# Antibody mutations against a PH domain-containing protein

The surface in question, on a PH domain-containing protein, consists of helical stretches and a short loop, with hydrophobic side chains lying among charged ones. The binder that covers it is an antibody Fv. All structures and binding effects here are computed, not measured.

Target sequence: MAELTKEERKWLNDVQKVLNRCPSKRLGFATAGDRDITVYDSSFSDLIFIVLERERGDYIPTATKLGAVLGVIYFPSPVESTAG

Starting Fv: VH: QVQLVESGGGVVRPGRSLRLSCAASGFTFSSYSMNWVRQAPGKGLEWVAYIFFDNDNKYYRDSVKGRFTISRDDSKNTLYLQMNSLRTEDTAVYYCARVEYGLDREGKEIVKMDVWGLGTTVTVSS VL: DIVMTQSPLSLSVTPGEPASISCRSSQSLVSSRGYSLLDWYLQKPGHSPQLLIYLASNRASGVPDRFSGSGSGTEYTLKISRVEAEDVGVYYCMQDFQGTGTFGQGTKLEIK

Structure prediction before any mutation:
Amino acid sequence: MAELTKEERKWLNDVQKVLNRCPSKRLGFATAGDRDITVYDSSFSDLIFIVLERERGDYIPTATKLGAVLGVIYFPSPVESTAG
Amino acid sequence: QVQLVESGGGVVRPGRSLRLSCAASGFTFSSYSMNWVRQAPGKGLEWVAYIFFDNDNKYYRDSVKGRFTISRDDSKNTLYLQMNSLRTEDTAVYYCARVEYGLDREGKEIVKMDVWGLGTTVTVSS
Amino acid sequence: DIVMTQSPLSLSVTPGEPASISCRSSQSLVSSRGYSLLDWYLQKPGHSPQLLIYLASNRASGVPDRFSGSGSGTEYTLKISRVEAEDVGVYYCMQDFQGTGTFGQGTKLEIK
């Protein structure tokens, strides 16, 4: 059975506290299975889907081309993509 | 003022080639996707080809695939249609039109083909 | 390919009276986010086409509010509440749902 160490549990709790203080619902988050979490303006979400479906594109590249990307959060290990 | 101006039309025999140009002014051309649309004499509108902004994706109607090539030169604010192996059924007025993707000031989605050129005439006859 | 079918193909309308044009697609034009990718254009005699309605129901800039679009799925309607002489021309619906566009065959509107 996998268990958290004391230090790992504290770290996870601290991360969750920071996330709970997110200043707006406008921030969207996307990943492609690497260490990067792309932060984008979620007011673009419907436009991103309209364009990527017409162009047969991918979410993050489409968001980038539309100017919706605001920043990146770098995780300590890859964030696995499980879509499918 | 936002403007699109087509050129390069003419009268040619079947099997020949023509290159159409569409000169854009008054807007940031590289931010817009573009269409070519044609209209045969006395007929309706027919979509021909589409190019995504940033020159990434191109789509063609089946009847022109392999014969026509859409391209763009963002440094010259110009859209092109290279038309090879022309046939009599390609006879038409050819329009270029821009496609706007965006959000308005209120955050409402804009997906529209709002600016059209005046057209250039291509006649393919023996 | 998505086939677009307009009805009627010709309309003769008394000025001040309403007009209605329908457009049917061979498959749904609704995106995963619920937007209908259906446009309406007017081509006045001797002119380039002009956009009237985009995303099924949004009026383009400068289009009078007597024009309205409605519908979803495979059925769409353009309405003119009070036809004016300047509304004469050919009306087209268009889908651009998956990067390949198709127009309806056109509806000619004339004034009686």
């Amino acid at each position: 059975m996998a268990e958290l160490t004391k230090e790992e549990r504290k770290w996870l709790n601290d991360v969750q506290k920071v996330l709970n203080r997110c200043p707006s619902k406008r921030l969207g988050f996307a990943t492609a299975g690497d260490r990067d979490i792309t932060v984008y303006d979620s007011s673009f979400s419907d436009l991103i889907f309209i364009v990527l479906e017409r162009e047969r594109g991918d979410y993050i590249p489409t968001a980038t081309k539309l100017g919706a990307v605001l920043g990146v959060i770098y995780f300590p290990s890859p964030v696995e993509s499980t879509a499918g | 003022q936002v403007q699109l101006v087509e050129s390069g039309g003419g009268v040619v025999r079947p099997g020949r080639s023509l290159r159409l140009s569409c000169a854009a002014s008054g807007f940031t051309f590289s931010s817009y996707s573009m269409n070519w649309v044609r209209q045969a004499p006395g007929k309706g509108l027919e979509w021909v080809a589409y190019i995504f902004f940033d020159n990434d994706n191109k789509y063609y109607r089946d009847s022109v695939k392999g014969r026509f090539t859409i391209s763009r030169d963002d440094s010259k604010n110009t859209l092109y249609l290279q038309m090879n192996s022309l046939r009599t059924e390609d006879t038409a007025v050819y329009y270029c039109a821009r496609v706007e993707y965006g959000l308005d000031r209120e955050g409402k989605e804009i997906v529209k083909m709002d600016v059209w050129g005046l057209g250039t005439t291509v006649t393919v006859s023996s | 390919d998505i086939v677009m079918t307009q009805s009627p193909l010709s309309l003769s309308v008394t000025p001040g009276e309403p007009a209605s044009i329908s457009c049917r697609s061979s498959q749904s034009l609704v995106s995963s986010r619920g937007y209908s990718l259906l446009d309406w254009y007017l081509q006045k005699p001797g002119h380039s086409p002009q956009l009237l309605i985009y995303l099924a129901s949004n009026r383009a800039s400068g289009v009078p509010d007597r024009f309205s679009g409605s519908g979803s799925g495979t059925e769409y309607t353009l309405k003119i509440s009070r036809v004016e002489a300047e509304d004469v021309g050919v009306y087209y619906c268009m889908q651009d749902f998956q990067g390949t566009g198709t127009f309806g065959q056109g509806t000619k509107l004339e004034i009686k």

Numbering is sequential along each chain. Binder residues are always marked heavy or light, and the rest belong to the target. Each candidate is built from and compared with the parent sequence, meaning the best design so far.

## Heavy CDR2 and CDR3

With heavy tyrosine 59 to asparagine and heavy tyrosine 101 to glutamate, predicted recognition of the target is poorer. Both replace aromatic rings with smaller polar groups, but neither this candidate nor the start can be placed reliably on the target, so the cause stays open.

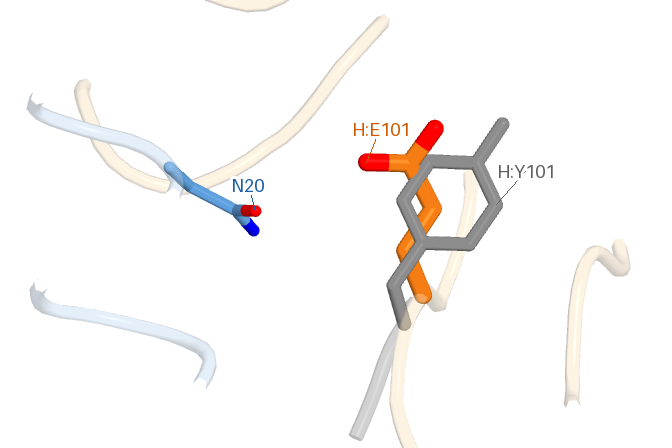
Heavy tyrosine 101 to glutamate near target Asn20, with the old binder laid onto the new pose, the old side chain gray, the new one orange and the target blue. Each close-up shows one of several predicted models, with close polar atoms joined by dashes; the text goes by what most predictions agree on, which may be fewer bonds.

For heavy phenylalanine 52 to lysine, the prediction is weaker binding. A flexible cation replaces a hydrophobic ring, again without a trustworthy pose to explain the result. The start remains the parent sequence.

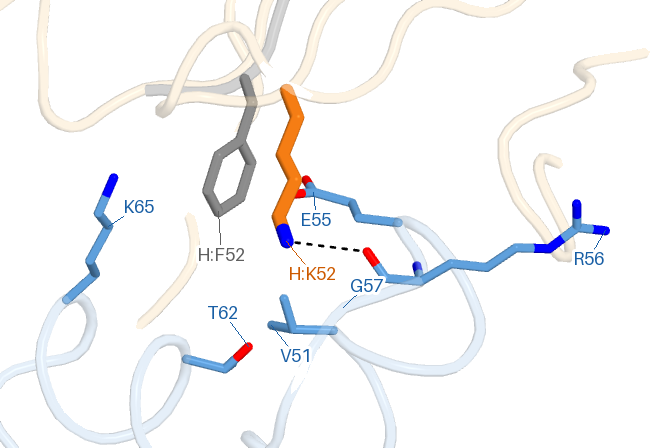
Heavy phenylalanine 52 to lysine, with target Val51, Glu55, Arg56 and Lys65.

Heavy valine 99 to leucine is predicted to make the Fv a stronger binder. The complex now has a credible pose, although the leucine only grazes Arg54. The longer side chain may act indirectly, by supporting heavy CDR3. This mutation is carried forward.

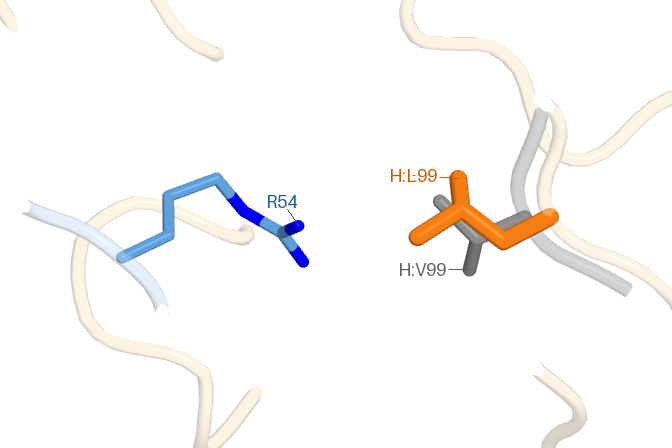
Heavy valine 99 to leucine beside target Arg54.

## The helix running up to Arg54

Light glycine 99 to alanine improves computed affinity. A glancing contact with Arg54 becomes a hydrogen bond between backbones. Heavy Asn57 shifts its bond from the Glu55 backbone to that of Arg56, and heavy Tyr59 gains packing and a backbone bond at Arg56, while light Leu37 loses its packing on Ile50. Alanine is less flexible than glycine and plausibly steadies the loop. It joins the parent sequence.

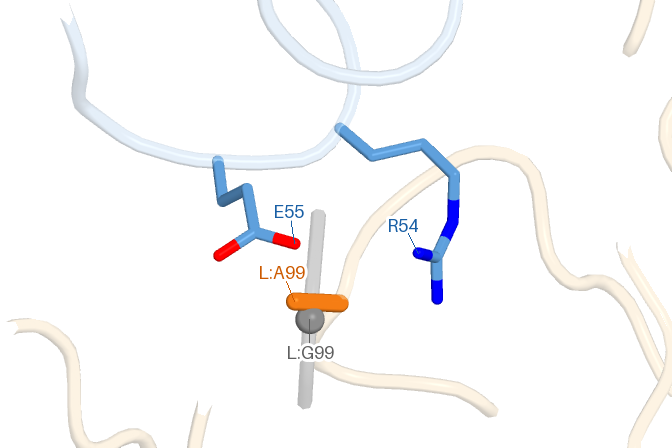
Light glycine 99 to alanine, with target Arg54 and Glu55.

In the candidate combining heavy glutamate 109 to proline with light leucine 37 to methionine, modelled recognition is better. The glutamate lies against Asp46 and Leu47, putting like charges together, whereas the uncharged proline rests on Asp46 and Ile50. Methionine also settles against Ile50, which leucine hardly reaches, though heavy Asp54 loses its packing on Lys65. Less repulsion and better hydrophobic cover could each contribute, and both mutations are kept.

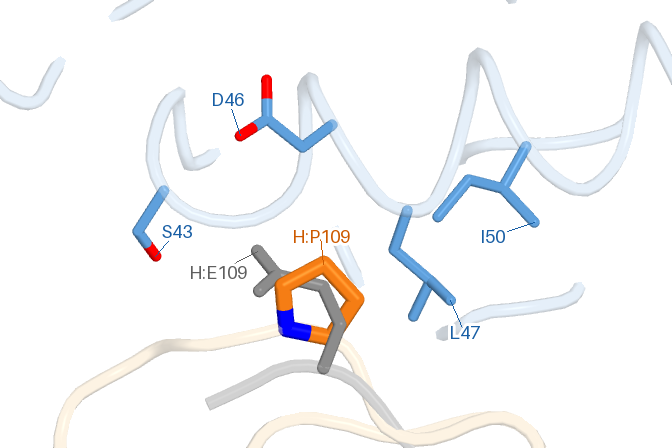
Heavy glutamate 109 to proline, with target Ser43, Asp46, Leu47 and Ile50.

For light serine 32 to lysine with light phenylalanine 97 to histidine, the prediction is essentially unchanged binding. Lysine keeps the main-chain hydrogen bond to Glu53 and trades serine's side-chain bond for packing. Histidine, like phenylalanine, only skims Glu53 and Arg54. Neither is adopted.

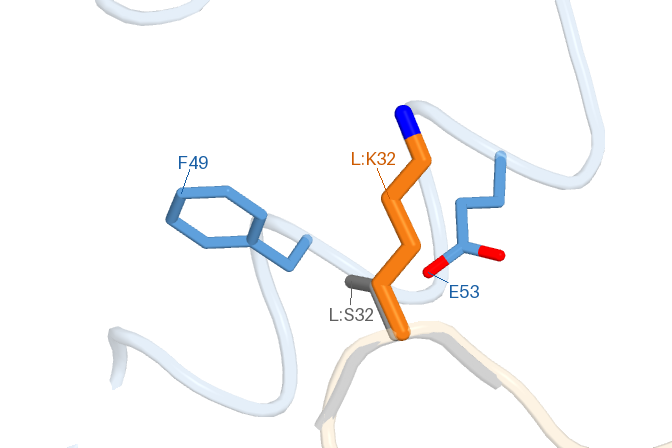
Light serine 32 to lysine, with target Phe49 and Glu53.

Light tyrosine 35 to asparagine is expected to leave the Fv a weaker binder. Tyrosine lies across Asp46 and Ile50 and hydrogen-bonds to Asp46. Asparagine retains only the Ile50 contact, probably because it is too short to reach the carboxylate.

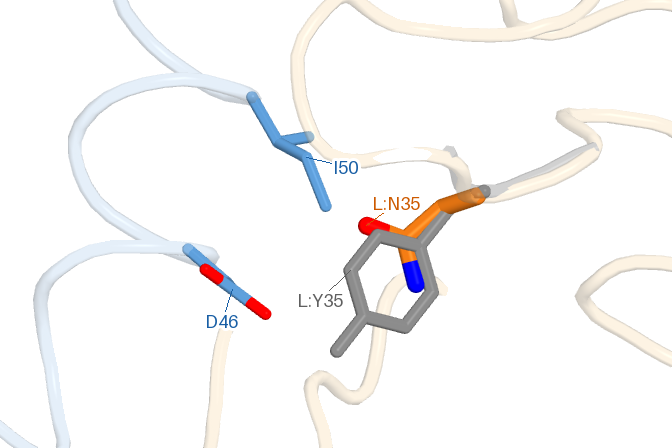
Light tyrosine 35 to asparagine, with target Asp46 and Ile50.

## Where the helix meets the Glu55 and Arg56 loop

Heavy tyrosine 50 to glutamate with heavy leucine 99 to isoleucine brings a decline in computed affinity. Tyrosine's hydrogen bond and packing with Glu55 give way to a salt bridge with Arg54, which also puts negative charge beside Glu55. Isoleucine loses leucine's faint touch on Arg54. Nearby hydrogen bonds rearrange, and heavy Phe52 comes off Lys65. Repulsion is a reasonable suspect, but the two mutations cannot be separated.

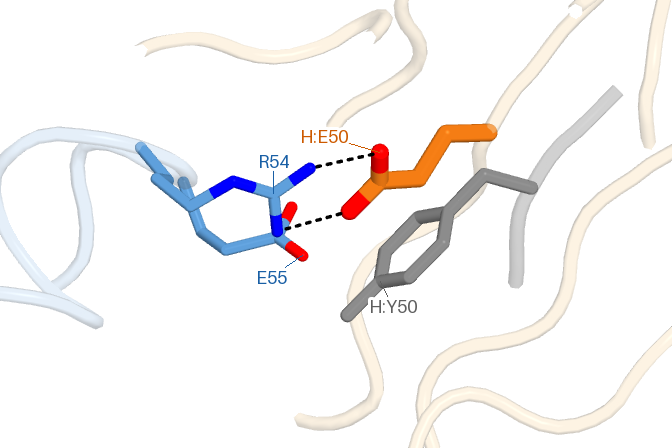
Heavy tyrosine 50 to glutamate, with target Arg54 and Glu55.

In the reversion of light alanine 99 to glycine, predicted recognition is poorer. Its backbone bond to Arg54 disappears, as do the bonds from heavy Asn57 and heavy Tyr59 to the Arg56 backbone. New contacts, including a salt bridge from light Asp96 to Arg54, apparently do not compensate. This supports the idea that alanine organizes its neighborhood.

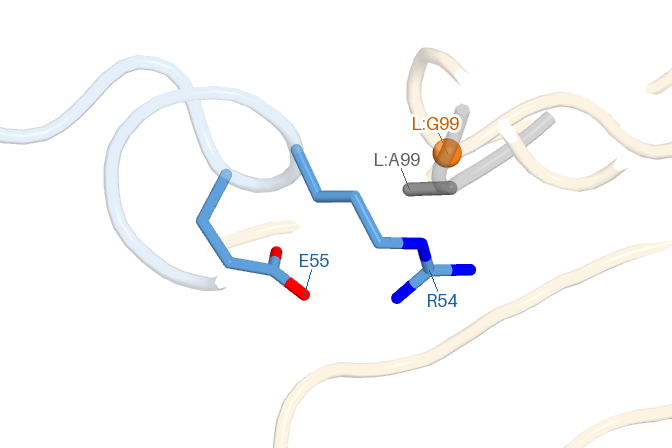
Light alanine 99 to glycine, with target Arg54 and Glu55.

For heavy aspartate 54 to glutamate with light alanine 99 to tryptophan, the computed result is weakened binding. Glutamate keeps the charge yet loses the salt bridge to Lys65. Tryptophan leans on Arg56 but gives up the Arg54 backbone bond. Heavy Phe53 also leaves Leu66, and heavy Asn57 rearranges its bonds. Either larger side chain could be a poor fit.

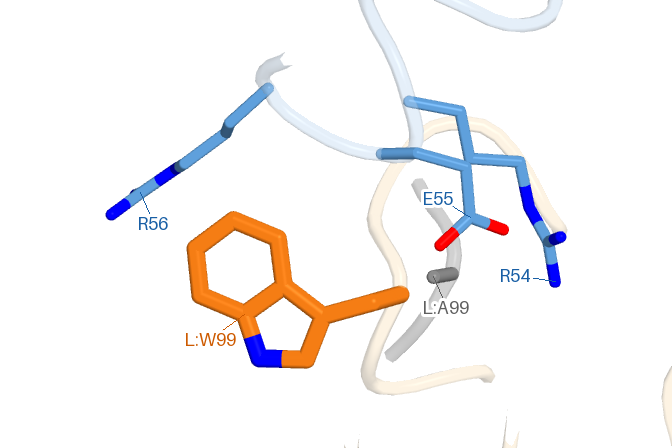
Light alanine 99 to tryptophan, with target Arg54, Glu55 and Arg56.

## The Phe44 and Leu47 patch

Heavy leucine 103 to isoleucine is predicted to leave the Fv about equally strong as a binder. Isoleucine keeps the packing against Phe44 and Leu47 and adds Ser43, while heavy Pro109 picks up Leu47. The patch seems to accept either aliphatic shape, and the parent sequence keeps leucine.

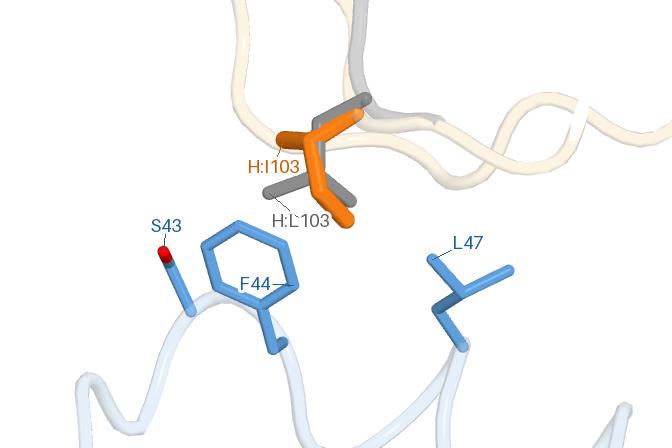
Heavy leucine 103 to isoleucine, with target Ser43, Phe44 and Leu47.

Heavy leucine 103 to tyrosine causes a large drop in computed affinity. Tyrosine still meets Phe44 and Leu47 and even hydrogen-bonds to the backbones of Ser43 and Phe44, but light Met37 loses its hold on Ile50. The bulkier ring may shift the binder against the helix, at a cost the added bonds cannot repay.

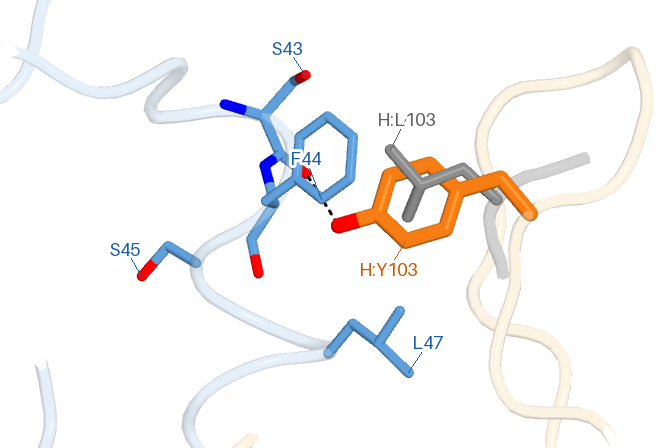
Heavy leucine 103 to tyrosine, with target Ser43, Phe44, Ser45 and Leu47.

## The charged stretch from Glu53 to Arg56

In the light serine 32 to glutamine candidate, modelled recognition is about the same. As with lysine, the main-chain bond to Glu53 persists and packing replaces the side-chain bond, suggesting that side-chain identity matters little here. Serine stays.

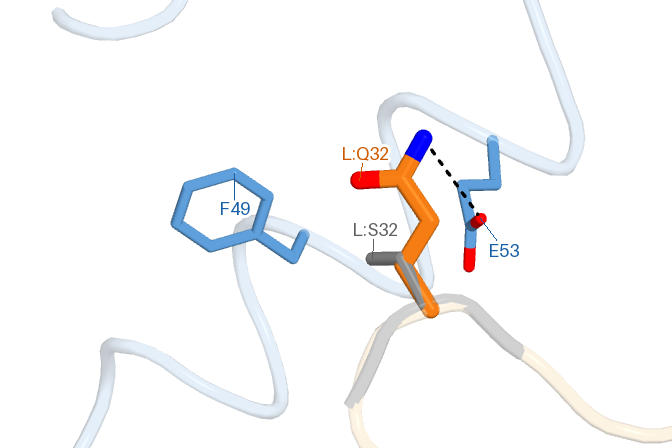
Light serine 32 to glutamine, with target Phe49 and Glu53.

For heavy tyrosine 59 to leucine, predicted binding weakens. Tyrosine spreads over Glu55 and Arg56 and bonds to the Arg56 backbone. Leucine makes no lasting contact, and heavy Asn57 loses its own bond to that backbone. Hydrophobicity alone seems no substitute for the ring's reach and hydroxyl.

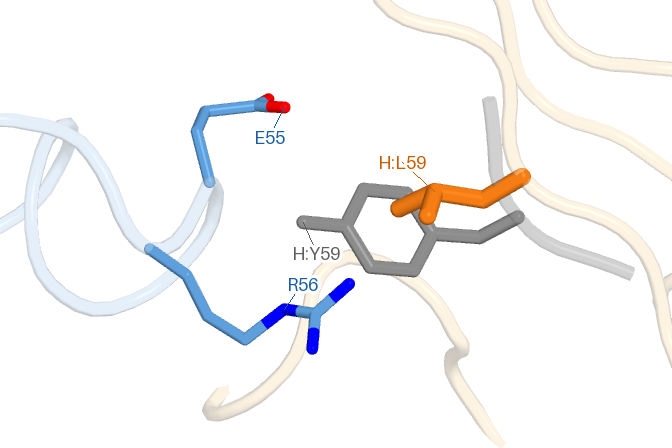
Heavy tyrosine 59 to leucine, with target Glu55 and Arg56.

Heavy asparagine 57 to aspartate with light aspartate 96 to glycine is expected to make the Fv bind less well. Asparagine bonds to Glu55 and the Arg56 backbone, while aspartate, lacking the amide donor, scarcely meets Glu55. Glycine preserves the main-chain bond to Arg54, though heavy Val111 no longer rests on that residue. Lost hydrogen bonds, a looser light CDR3 or both could be responsible.

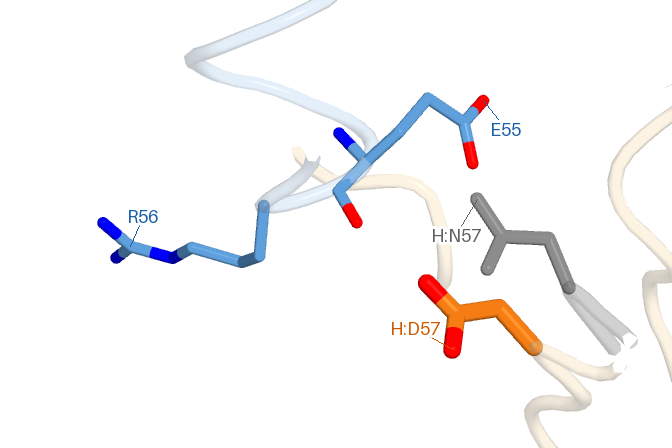
Heavy asparagine 57 to aspartate, with target Glu55 and Arg56.

Light aspartate 96 to asparagine shows no real departure from the parent sequence in computed affinity and is not adopted. The bond to Arg54 comes from the binder's backbone and survives, so the charge appears dispensable. That does not establish whether glycine is tolerated.

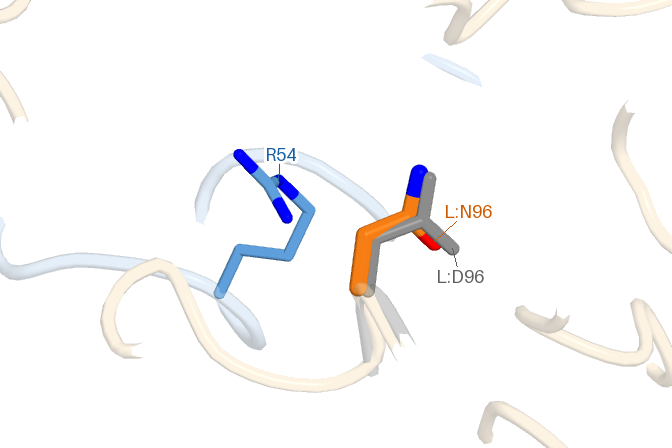
Light aspartate 96 to asparagine beside target Arg54.

## Hydrophobic side chains in the heavy loops

With heavy isoleucine 110 to glycine, predicted recognition is poorer. Both residues merely brush Leu47, so direct contact does not explain it. Neighboring heavy Pro109 exchanges Asp46 for Leu47, hinting that isoleucine helps maintain the loop's shape.

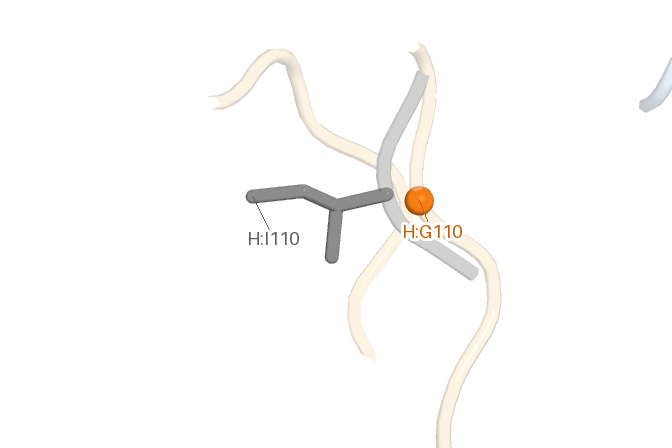
Heavy isoleucine 110 to glycine, with no target residue near enough to draw.

For heavy phenylalanine 52 to leucine, the prediction is weaker binding. The ring spans Val51, Glu55 and Lys65, whereas leucine reaches only Glu55, and heavy Val111 loses Arg54. Together with the earlier lysine result, this suggests a preference for a broad aromatic face.

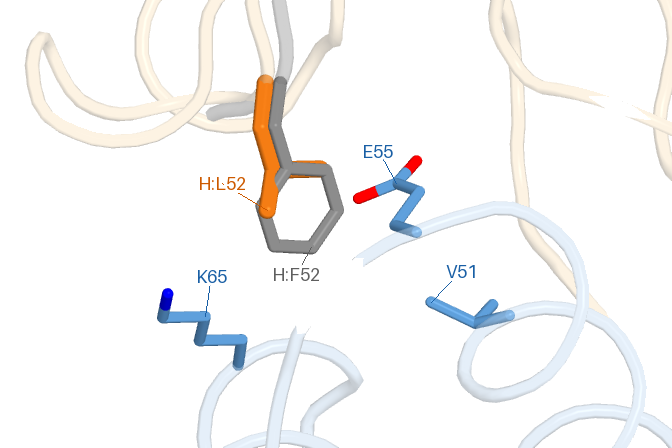
Heavy phenylalanine 52 to leucine, with target Val51, Glu55 and Lys65.

## The whole interface

The best design carries heavy valine 99 to leucine, heavy glutamate 109 to proline, light leucine 37 to methionine and light glycine 99 to alanine. It is predicted to bind far better than the start, through a confidently modelled interface.

Best design: VH: QVQLVESGGGVVRPGRSLRLSCAASGFTFSSYSMNWVRQAPGKGLEWVAYIFFDNDNKYYRDSVKGRFTISRDDSKNTLYLQMNSLRTEDTAVYYCARLEYGLDREGKPIVKMDVWGLGTTVTVSS VL: DIVMTQSPLSLSVTPGEPASISCRSSQSLVSSRGYSMLDWYLQKPGHSPQLLIYLASNRASGVPDRFSGSGSGTEYTLKISRVEAEDVGVYYCMQDFQATGTFGQGTKLEIK

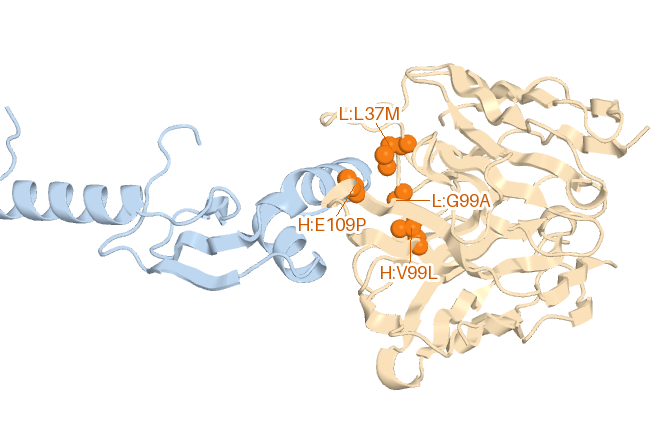
The final complex, with the target pale blue, the binder pale orange and side chains that differ from the start as orange spheres.

Along the helix, the predictions favor hydrophobic cover: leucine or isoleucine at heavy 103 against Phe44 and Leu47, and the pair of heavy Pro109 and light Met37 over Ile50. Asp46 takes a hydrogen bond from light Tyr35 and a salt bridge from light Arg33.

Around Arg54, Glu55 and Arg56, they favor neutral hydrogen-bonding side chains, namely heavy Tyr50, heavy Asn57, heavy Tyr59 and heavy Tyr101, with a small alanine at light 99 for backbone pairing. Toward Lys65 and Leu66, heavy Phe52 and heavy Phe53 supply aromatic packing and heavy Asp54 a salt bridge. Heavy Leu99 and heavy Ile110 seem to provide support from behind, while light 32 and light 96 accept the polar replacements tried.

The predictions argue against tyrosine at heavy 103, smaller replacements for the contacting aromatics, and glycine at light 99 or heavy 110. Less firmly, because the evidence comes from paired mutations, they also disfavor bulk at light 99 and acidic side chains facing Asp46 or Glu55.